Designing a nanobody against a Pam3 gp18 domain protein

The starting design is a nanobody (VHH) of 117 residues, and its target is a cyanophage baseplate Pam3 plug gp18 domain-containing protein from Bacillota.

Target sequence: MFIIPLTTSPNQKFTSTIPVDGKKIKFNFFLRFNTEAKYWVLDIFDSKNDSLIVSVNLVCGSNLLEQYSYLNIGSAYILKVDATLAGDKPNEYNLGTDFLLLWGDTL

Starting design: QVQLQESGGGLVQPGGSLRLSCAASGFTDPLFVLRWYRQAPGEEREFVAFILWDGSLINYADSVKGRFTISRDNGKNTLYLQMNSLKPEDTAVYFCVASSFFGGDSWGQGTQVTVSS

Here is the predicted structure of the unmutated complex.
């Protein structure tokens, strides 16, 4: 699995090329913080900026891509670096430090 | 039930080395991450290091970087912590923690490490 480097800048837009299933896939990511609900939301686009998955909530405890295995774009998880930290989701201050986005092969 | 057993603690002089082991058994869910924590008397538990179950990612607390090495045994459910260049401030009870993909955490009983002359 690989770390996808994230910051706490609201409304981040970035491109990542990720090794998945022995191939490199180029993604365009939009990452935004939902100030009302207090969690991060990720939108995932292909290299042509066509949507693959929209409105993925960055939370611990599951494969974020579980319902999308047919897309063959891998698996993704939020890792809480310190298991004793309260909460199961990153806030506006601790994404990319206390909570890491991991990307791995398709399950 | 998940069972975790730490061993390898003891008394060592400053600058010495110890190797901690954690044997894990009784898993019904796939493991995700293995961690080491420590707790000095009167302090809260402190994160030391983690390793993903597949070994693909390792991370350390800044206080132990370059001195400690986390690893696991291929084909065995054993987690290790190699501790080199030990300092008196490393004195603590060391715990291993196993987390499944579904977020459940299991803690070991701990093993005492004492660094003093």
């Amino acid at each position: 699995m690989f770390i996808i480097p994230l910051t706490t800048s609201p409304n981040q837009k970035f491109t990542s090329t990720i090794p998945v299933d022995g191939k490199k896939i180029k993604f365009n990511f939009f990452l935004r913080f939902n100030t009302e609900a207090k969690y991060w939301v990720l939108d995932i686009f292909d290299s042509k900026n066509d949507s693959l998955i929209v409105s993925v909530n960055l939370v611990c405890g599951s494969n974020l891509l579980e319902q999308y295995s047919y897309l063959n774009i891998g698996s993704a998880y939020i890792l809480k670096v310190d298991a004793t930290l309260a909460g199961d989701k990153p806030n506006e201050y601790n994404l990319g430090t206390d909570f890491l986005l991991l990307w791995g092969d398709t399950l | 039930q998940v069972q975790l057993q730490e061993s390898g603690g003891g008394l060592v002089q400053p600058g010495g080395s110890l190797r901690l082991s954690c044997a894990a058994s009784g898993f019904t869910d796939p493991l995700f991450v293995l961690r080491w924590y420590r707790q000095a008397p009167g302090e809260e538990r402190e994160f030391v290091a983690f390793i993903l179950w597949d070994g693909s990612l390792i991370n350390y607390a800044d206080s132990v970087k370059g001195r400690f090495t986390i690893s696991r045994d291929n084909g065995k459910n054993t987690l290790y912590l190699q501790m080199n260049s030990l300092k008196p401030e490393d004195t603590a009870v060391y715990f291993c923690v196993a987390s499944s993909f579904f977020g459940g955490d299991s803690w070991g009983q701990g093993t005492q490490v004492t660094v003093s002359s």

Every structure and every effect on binding here is a computed prediction, not a measurement. Residues are numbered sequentially along each chain, not by an antibody scheme.

The binder's Phe32, Val33, Phe50, Leu52, Leu57 and Phe101, drawn from all three CDR loops, cover a largely hydrophobic patch formed by the target's Met1, Ile3, Tyr77, Leu79, Val81 and Leu102. The binder's Arg35 and its framework residues Tyr37, Phe47 and Trp107 meet the target's stretch from Lys80 to Thr84. Each candidate is made from the best design so far, initially this one, and compared with it.

1. The binder's Asp54, in CDR2, only grazes the target's Met1. Is predicted binding lower or higher after mutating Asp54 to Tyr? Lower, so the mutation is dropped. The candidate cannot be placed reliably on the target, which leaves no new contacts to explain the loss.

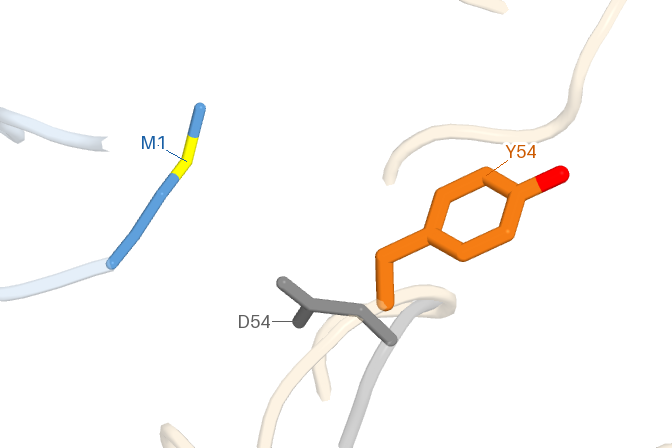
Asp54 to Tyr is shown near the target's Met1, with the old side chain in gray, the new one in orange and target residues in blue. Here and below, any dashes link polar atoms that lie close in one sampled model; the description keeps to bonds found in a majority of the models.

2. The binder's Leu52, in CDR2, rests against the target's Met1 and Leu102, while Phe101, in CDR3, lies on the target's Tyr77. Is modelled binding impaired by Leu52 to Ile together with Phe101 to Pro? Yes, it is impaired, and neither is kept. No dependable pose emerges. Isoleucine branches closer to the backbone than leucine, and proline restricts a loop's shape, so either could disturb the fit.

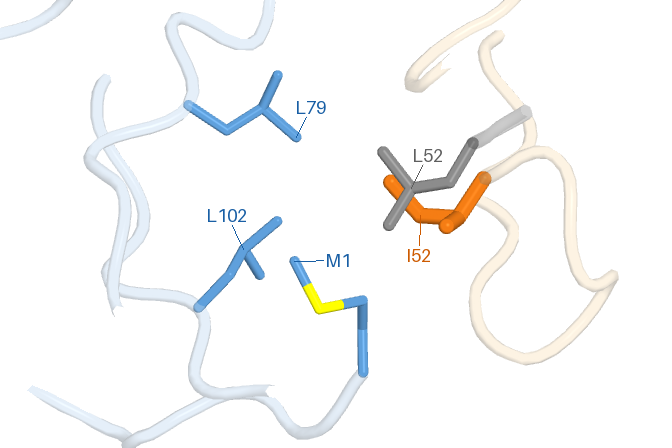
Leu52 to Ile is shown with the target's Met1, Leu79 and Leu102.

3. The binder's Arg35, in CDR1, hydrogen-bonds to the target's backbone at Lys80 and Val81 and leans on its Ala83, while the binder's Asp54 brushes the target's Met1. Is the target predicted to be bound less tightly after Arg35 to Ile and Asp54 to Tyr? Yes, far less tightly, and the starting design stays. The pose is again uncertain. The loss exceeds that from Asp54 to Tyr alone, which suggests that Arg35 matters, probably for hydrogen bonds that an isoleucine side chain cannot make.

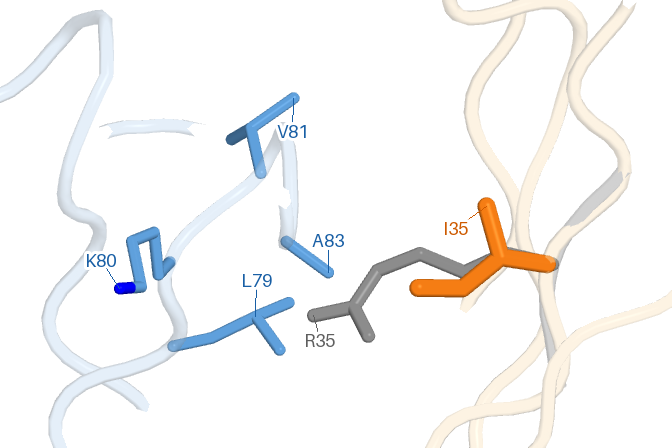
Arg35 to Ile is laid onto the earlier design's pose, beside the target's Leu79, Lys80, Val81 and Ala83.

4. In the binder's CDR3, Phe101 lies on the target's Tyr77, and Phe102 just reaches the target's Gly61. What do Phe101 to Leu and Phe102 to Leu do to the predicted interaction? They tighten it greatly, and this becomes the best design so far. The binder's Leu101 contacts the target's Tyr77, Leu79 and Leu102, and the binder's Leu102 meets the target's Ser62 and Tyr77. Neighbors adjust too: the binder's Leu31 gains the target's Tyr77, while the binder's Phe32 loses the target's Tyr77 and Leu79. Leucines may settle into this surface more easily than broad, rigid rings, though neither mutation can be credited alone.

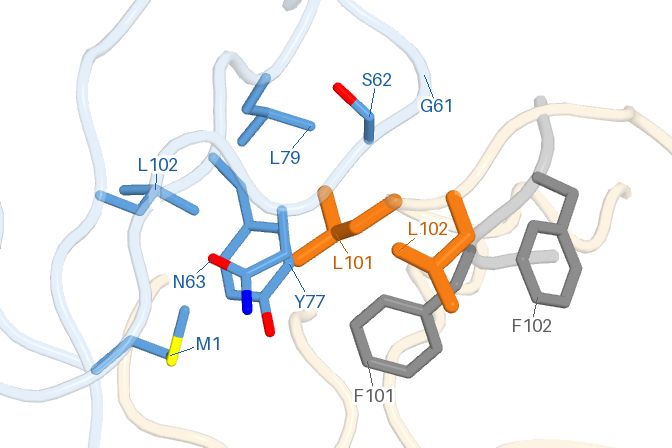
Phe101 to Leu and Phe102 to Leu are shown with the target's Met1, Gly61, Ser62, Asn63, Tyr77, Leu79 and Leu102.

5. The binder's Ile58, in CDR2, makes no lasting contact with the target, and Asp105, in CDR3, only skims the target's Ala83. Should a candidate with Ile58 to Thr and Asp105 to Thr bind worse than the best design so far? No, it is expected to bind about the same, and it is not adopted. Each threonine engages the target as little as the residue it replaces, which probably explains the tolerance.

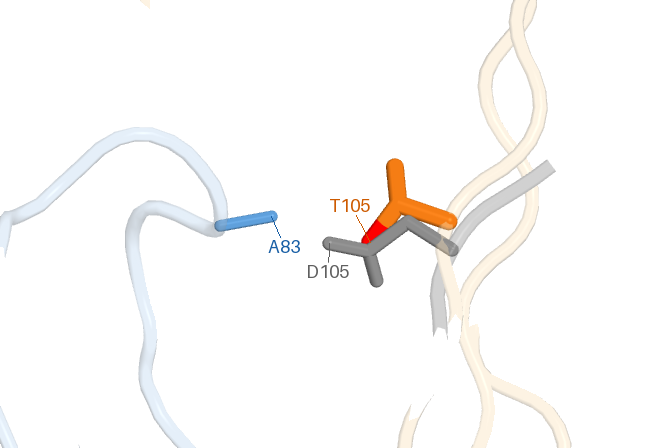
Asp105 to Thr is shown with the target's Ala83.

6. The binder's Ser100, in CDR3, has no consistent partner on the target. Is computed binding lower or higher after Ser100 to Asp? Much lower, so serine stays. Aspartate finds no partner either, and the contacts do not explain the loss. A negative charge beside the binder's Leu101 might be costly to shield from water, or might alter the loop's shape.

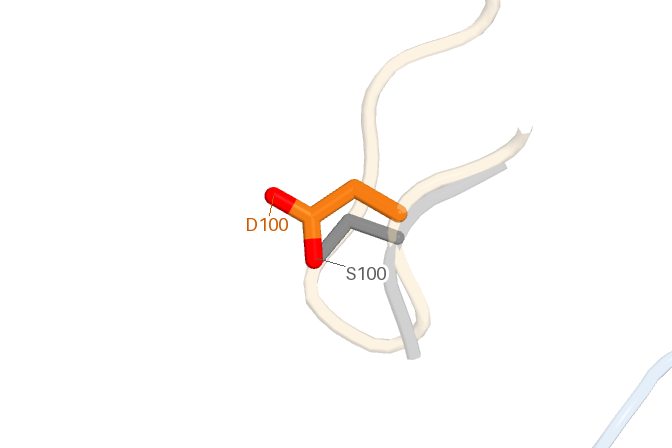
Ser100 to Asp is shown with no target residue near enough to be drawn.

7. The binder's Leu57, in CDR2, sits against the target's Ile3. Is predicted binding impaired by Leu57 to Tyr? No, it is preserved, though the mutation is not carried forward. Tyrosine keeps the target's Ile3 and also reaches its Leu100. There seems to be room for a ring here, but an added contact need not bring a gain.

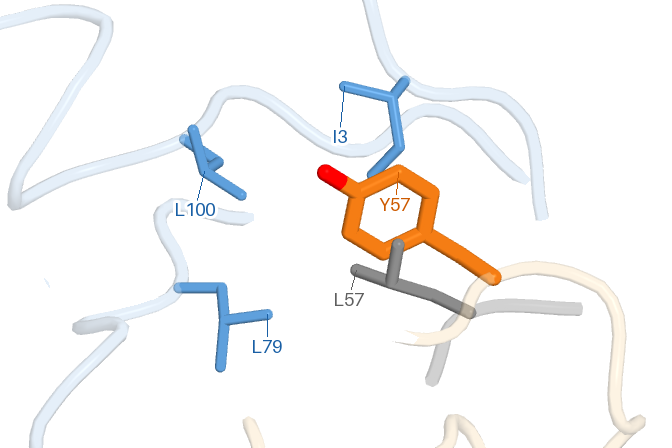
Leu57 to Tyr is shown with the target's Ile3, Leu79 and Leu100.

8. The binder's Ser56, in CDR2, hydrogen-bonds to the backbone of the target's Met1. Is the target expected to be bound less tightly after Ser56 to Thr? No, about equally tightly, and serine is retained. Threonine also carries a hydroxyl and keeps the bond, so its extra methyl group appears to matter little.

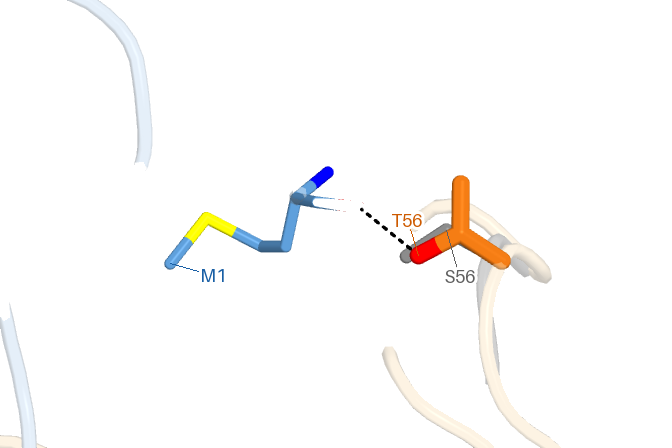
Ser56 to Thr is shown with the target's Met1.

9. The binder's Leu52 presses on the target's Met1 and Leu102, and in the best design so far the binder's Asp54 hydrogen-bonds to that methionine's backbone. What do Leu52 to Ile and Asp54 to Ile do to the modelled interaction? They loosen it greatly, and both are discarded. Ile52 keeps the target's Met1 but loses its Leu102, while Ile54 hardly reaches Met1. The binder's Ser56 loses its hydrogen bond as well. CDR2's hold on the start of the target chain seems to unravel, though each mutation's share is unknown.

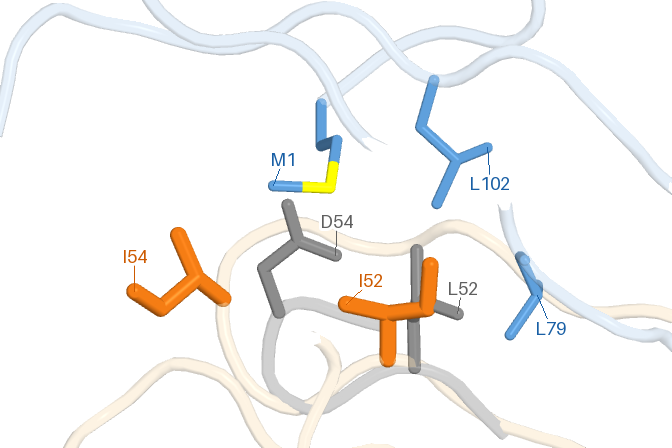
Leu52 to Ile and Asp54 to Ile are shown with the target's Met1, Leu79 and Leu102.

10. The binder's Trp53, in CDR2, has no stable contact with the target. Is predicted binding lower or higher after Trp53 to Phe? Higher, and this candidate becomes the best design so far. Phe53 rests on the target's Met1. The smaller ring probably fits against the flexible, nonpolar methionine in a way that the bulkier tryptophan cannot.

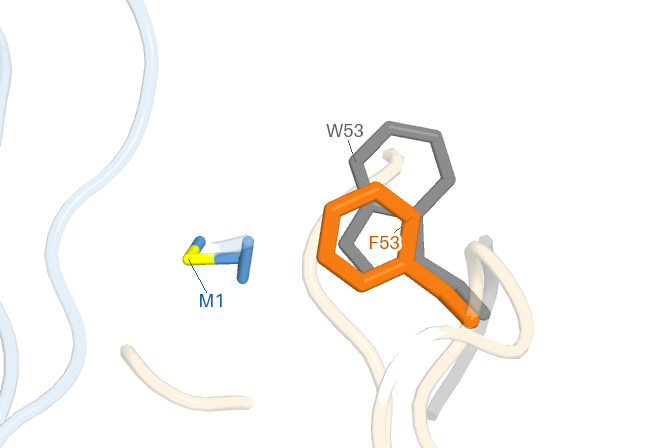
Trp53 to Phe is shown with the target's Met1.

11. The binder's Leu52 contacts the target's Met1 and Leu102, and Gly103, in CDR3, grazes the target's Gly61. Is computed binding impaired by Leu52 to Phe with Gly103 to Asn? Yes, severely, and the pair is dropped. Phe52 adds the target's Leu79, but the binder's Phe53 and Ser56 stop packing against the target's Met1, and Asn103 has no lasting contact. The ring may crowd its neighbors, or CDR3 may need its glycine; this candidate cannot separate the two.

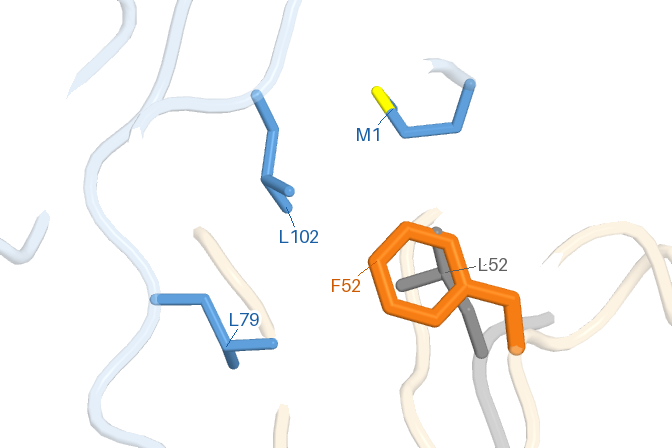
Leu52 to Phe is shown with the target's Met1, Leu79 and Leu102.

12. The binder's Gly103 and Asp105 lightly touch the target's Gly61 and Ala83, respectively. Is the target predicted to be bound less tightly after Gly103 to Asn and Asp105 to Thr? Yes, far less tightly, so neither is kept. Neither new residue holds a contact, and the binder's Leu101 loses the target's Leu102. Suspicion falls on the asparagine, since Asp105 to Thr is tolerated in candidate 5.

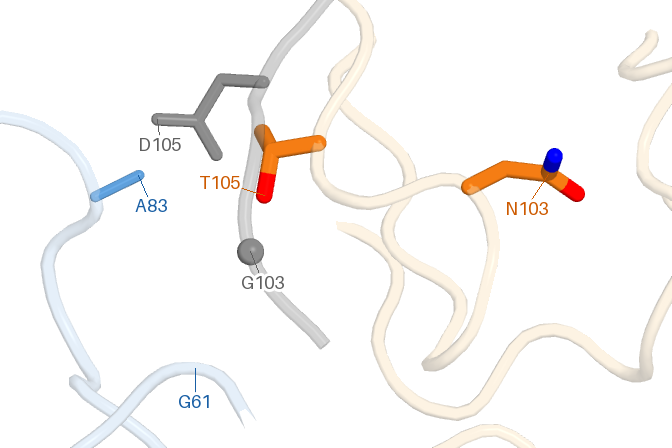
Gly103 to Asn and Asp105 to Thr are shown with the target's Gly61 and Ala83.

13. With the binder's Gly103 only brushing the target's Gly61, should a candidate carrying just Gly103 to Asn bind worse than the best design so far? Yes, it is predicted to bind far worse, and glycine stays. This mutation alone could therefore account for the losses in candidates 11 and 12. Asn103 has no steady partner and the other contacts are unchanged, so they explain little. Glycine may permit a backbone turn or a close approach that a side chain hinders.

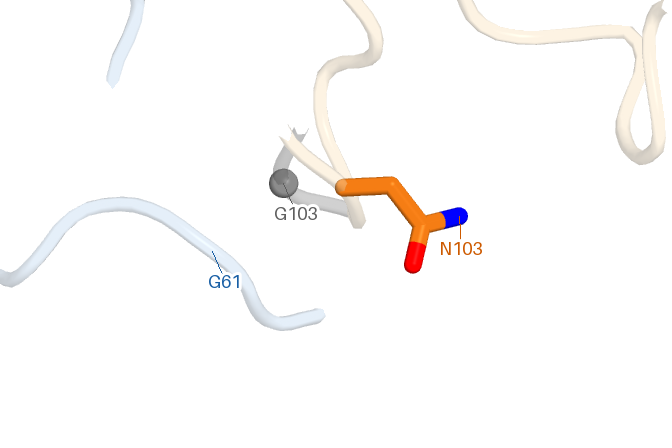
Gly103 to Asn is shown with the target's Gly61.

14. The binder's Asp105 skims the target's Ala83. Is modelled binding lower or higher after Asp105 to Thr alone? Neither; it is essentially the same, and the mutation is not adopted. Thr105 makes no regular contact. The binder's Leu101 gains the target's Met1, while the binder's Tyr37 stops packing against the target's Ala83. The aspartate seems dispensable, which supports blaming the asparagine in candidate 12.

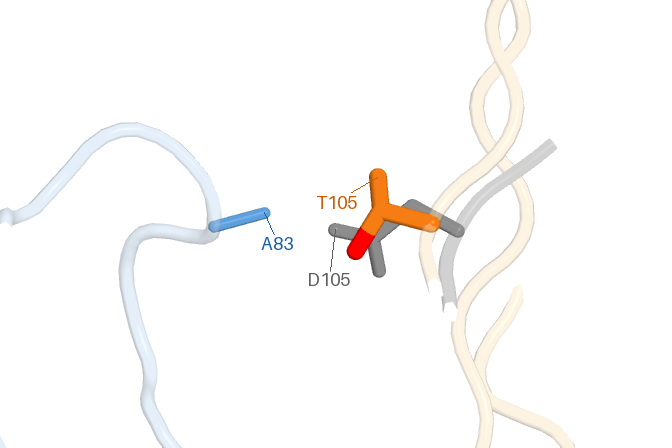
Asp105 to Thr is shown with the target's Ala83.

15. The binder's Ser56 lies against the target's Met1 and hydrogen-bonds to its backbone, while neighboring Leu57 meets the target's Ile3. Is predicted binding impaired by Ser56 to Ile and Leu57 to Lys? Yes, heavily, and both are set aside. Both new side chains contact the target's Ile3, but the target's Met1 loses its hydrogen bonds with binder positions 54 and 56 and its packing with the binder's Leu52. Since threonine is tolerated at 56, the missing hydroxyl is a plausible cause, although lysine's charge beside a nonpolar patch could also contribute.

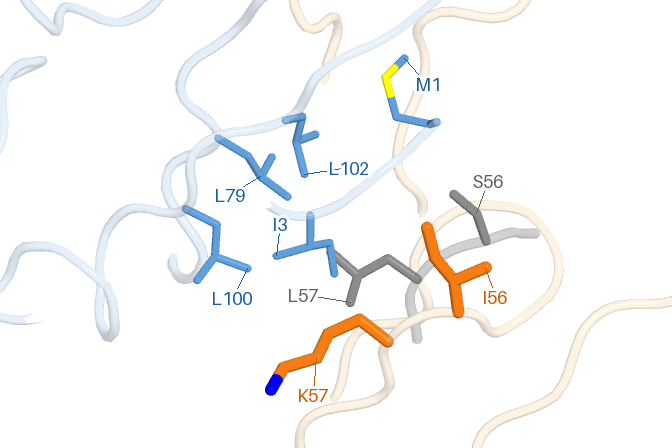
Ser56 to Ile and Leu57 to Lys are shown with the target's Met1, Ile3, Leu79, Leu100 and Leu102.

16. The binder's Phe32, in CDR1, by now has no persistent target contact, and its Gly103 just reaches the target's Gly61. Is the target expected to be bound less tightly after Phe32 to Tyr and Gly103 to Asn? Yes, far less tightly, so the pair is rejected. Neither new residue engages the target steadily. The asparagine causes a large predicted loss by itself, so the tyrosine's effect remains unknown.

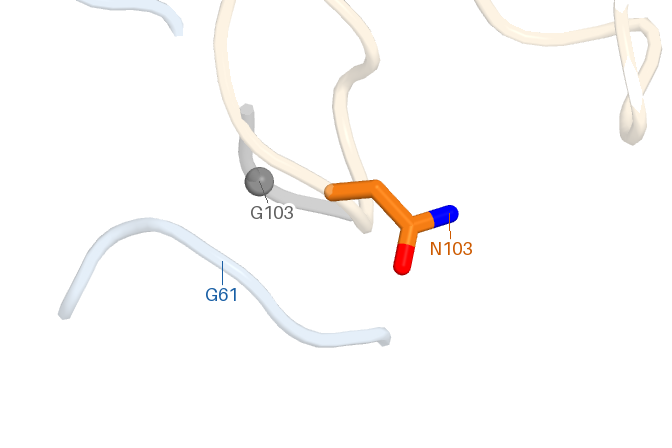
Gly103 to Asn is shown beside the target's Gly61.

17. What does the binder mutation Gly103 to Gln, at that same glancing contact with the target's Gly61, do to the computed interaction? It loosens it greatly, and glycine is kept. Gln103 finds no stable partner, the binder's Val33 loses the target's Leu79, and the binder's Leu101 loses the target's Leu102. As with asparagine, a side chain here probably disturbs how CDR3 sits.

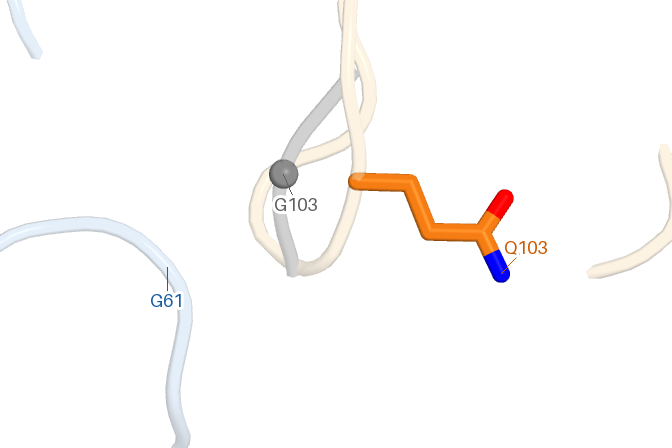
Gly103 to Gln is shown with the target's Gly61.

The best design overall is candidate 10, which carries Trp53 to Phe, Phe101 to Leu and Phe102 to Leu. It is predicted to bind far better than the starting design, and its interface is modelled with confidence.

Final design: QVQLQESGGGLVQPGGSLRLSCAASGFTDPLFVLRWYRQAPGEEREFVAFILFDGSLINYADSVKGRFTISRDNGKNTLYLQMNSLKPEDTAVYFCVASSLLGGDSWGQGTQVTVSS

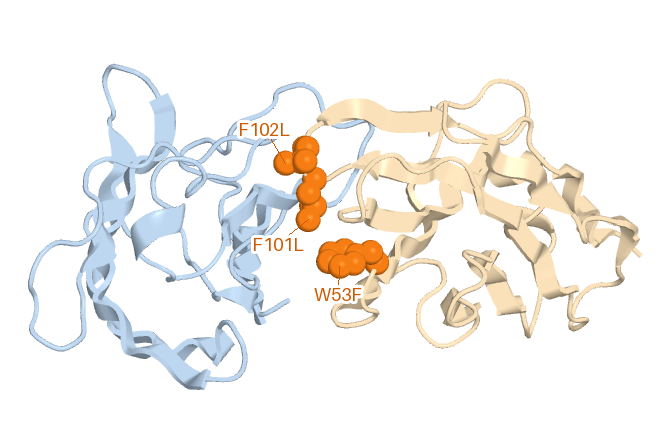
The whole final complex is shown with the target in pale blue, the binder in pale orange and the side chains that differ from the start as orange spheres.

What does this target want from a binder? The predictions favor well-fitted nonpolar side chains over the target's Tyr77, Leu79 and Leu102, with a pair of leucines preferred to a pair of phenylalanines at binder positions 101 and 102. The binder's Leu31, Val33 and Phe50 share this surface. Around the target's Met1, they favor packing from the binder's Leu52 and Phe53, together with small hydrogen-bonding residues: Asp at 54 and Ser or Thr at 56. Along the target's Lys80 to Thr84, the binder's Arg35 and Tyr37 supply hydrogen bonds and its Trp107 adds packing, though only Arg35 is varied here.

The predictions tolerate Tyr at binder position 57 and Thr at 58 and 105, without gain. They argue against Tyr at 54, Asp at 100, and Asn or Gln in place of Gly103, even though the last two positions scarcely meet the target. Less certainly, because the evidence comes from paired mutations, they also disfavor trading the hydrogen-bonding residues at 35, 54 and 56 for isoleucine.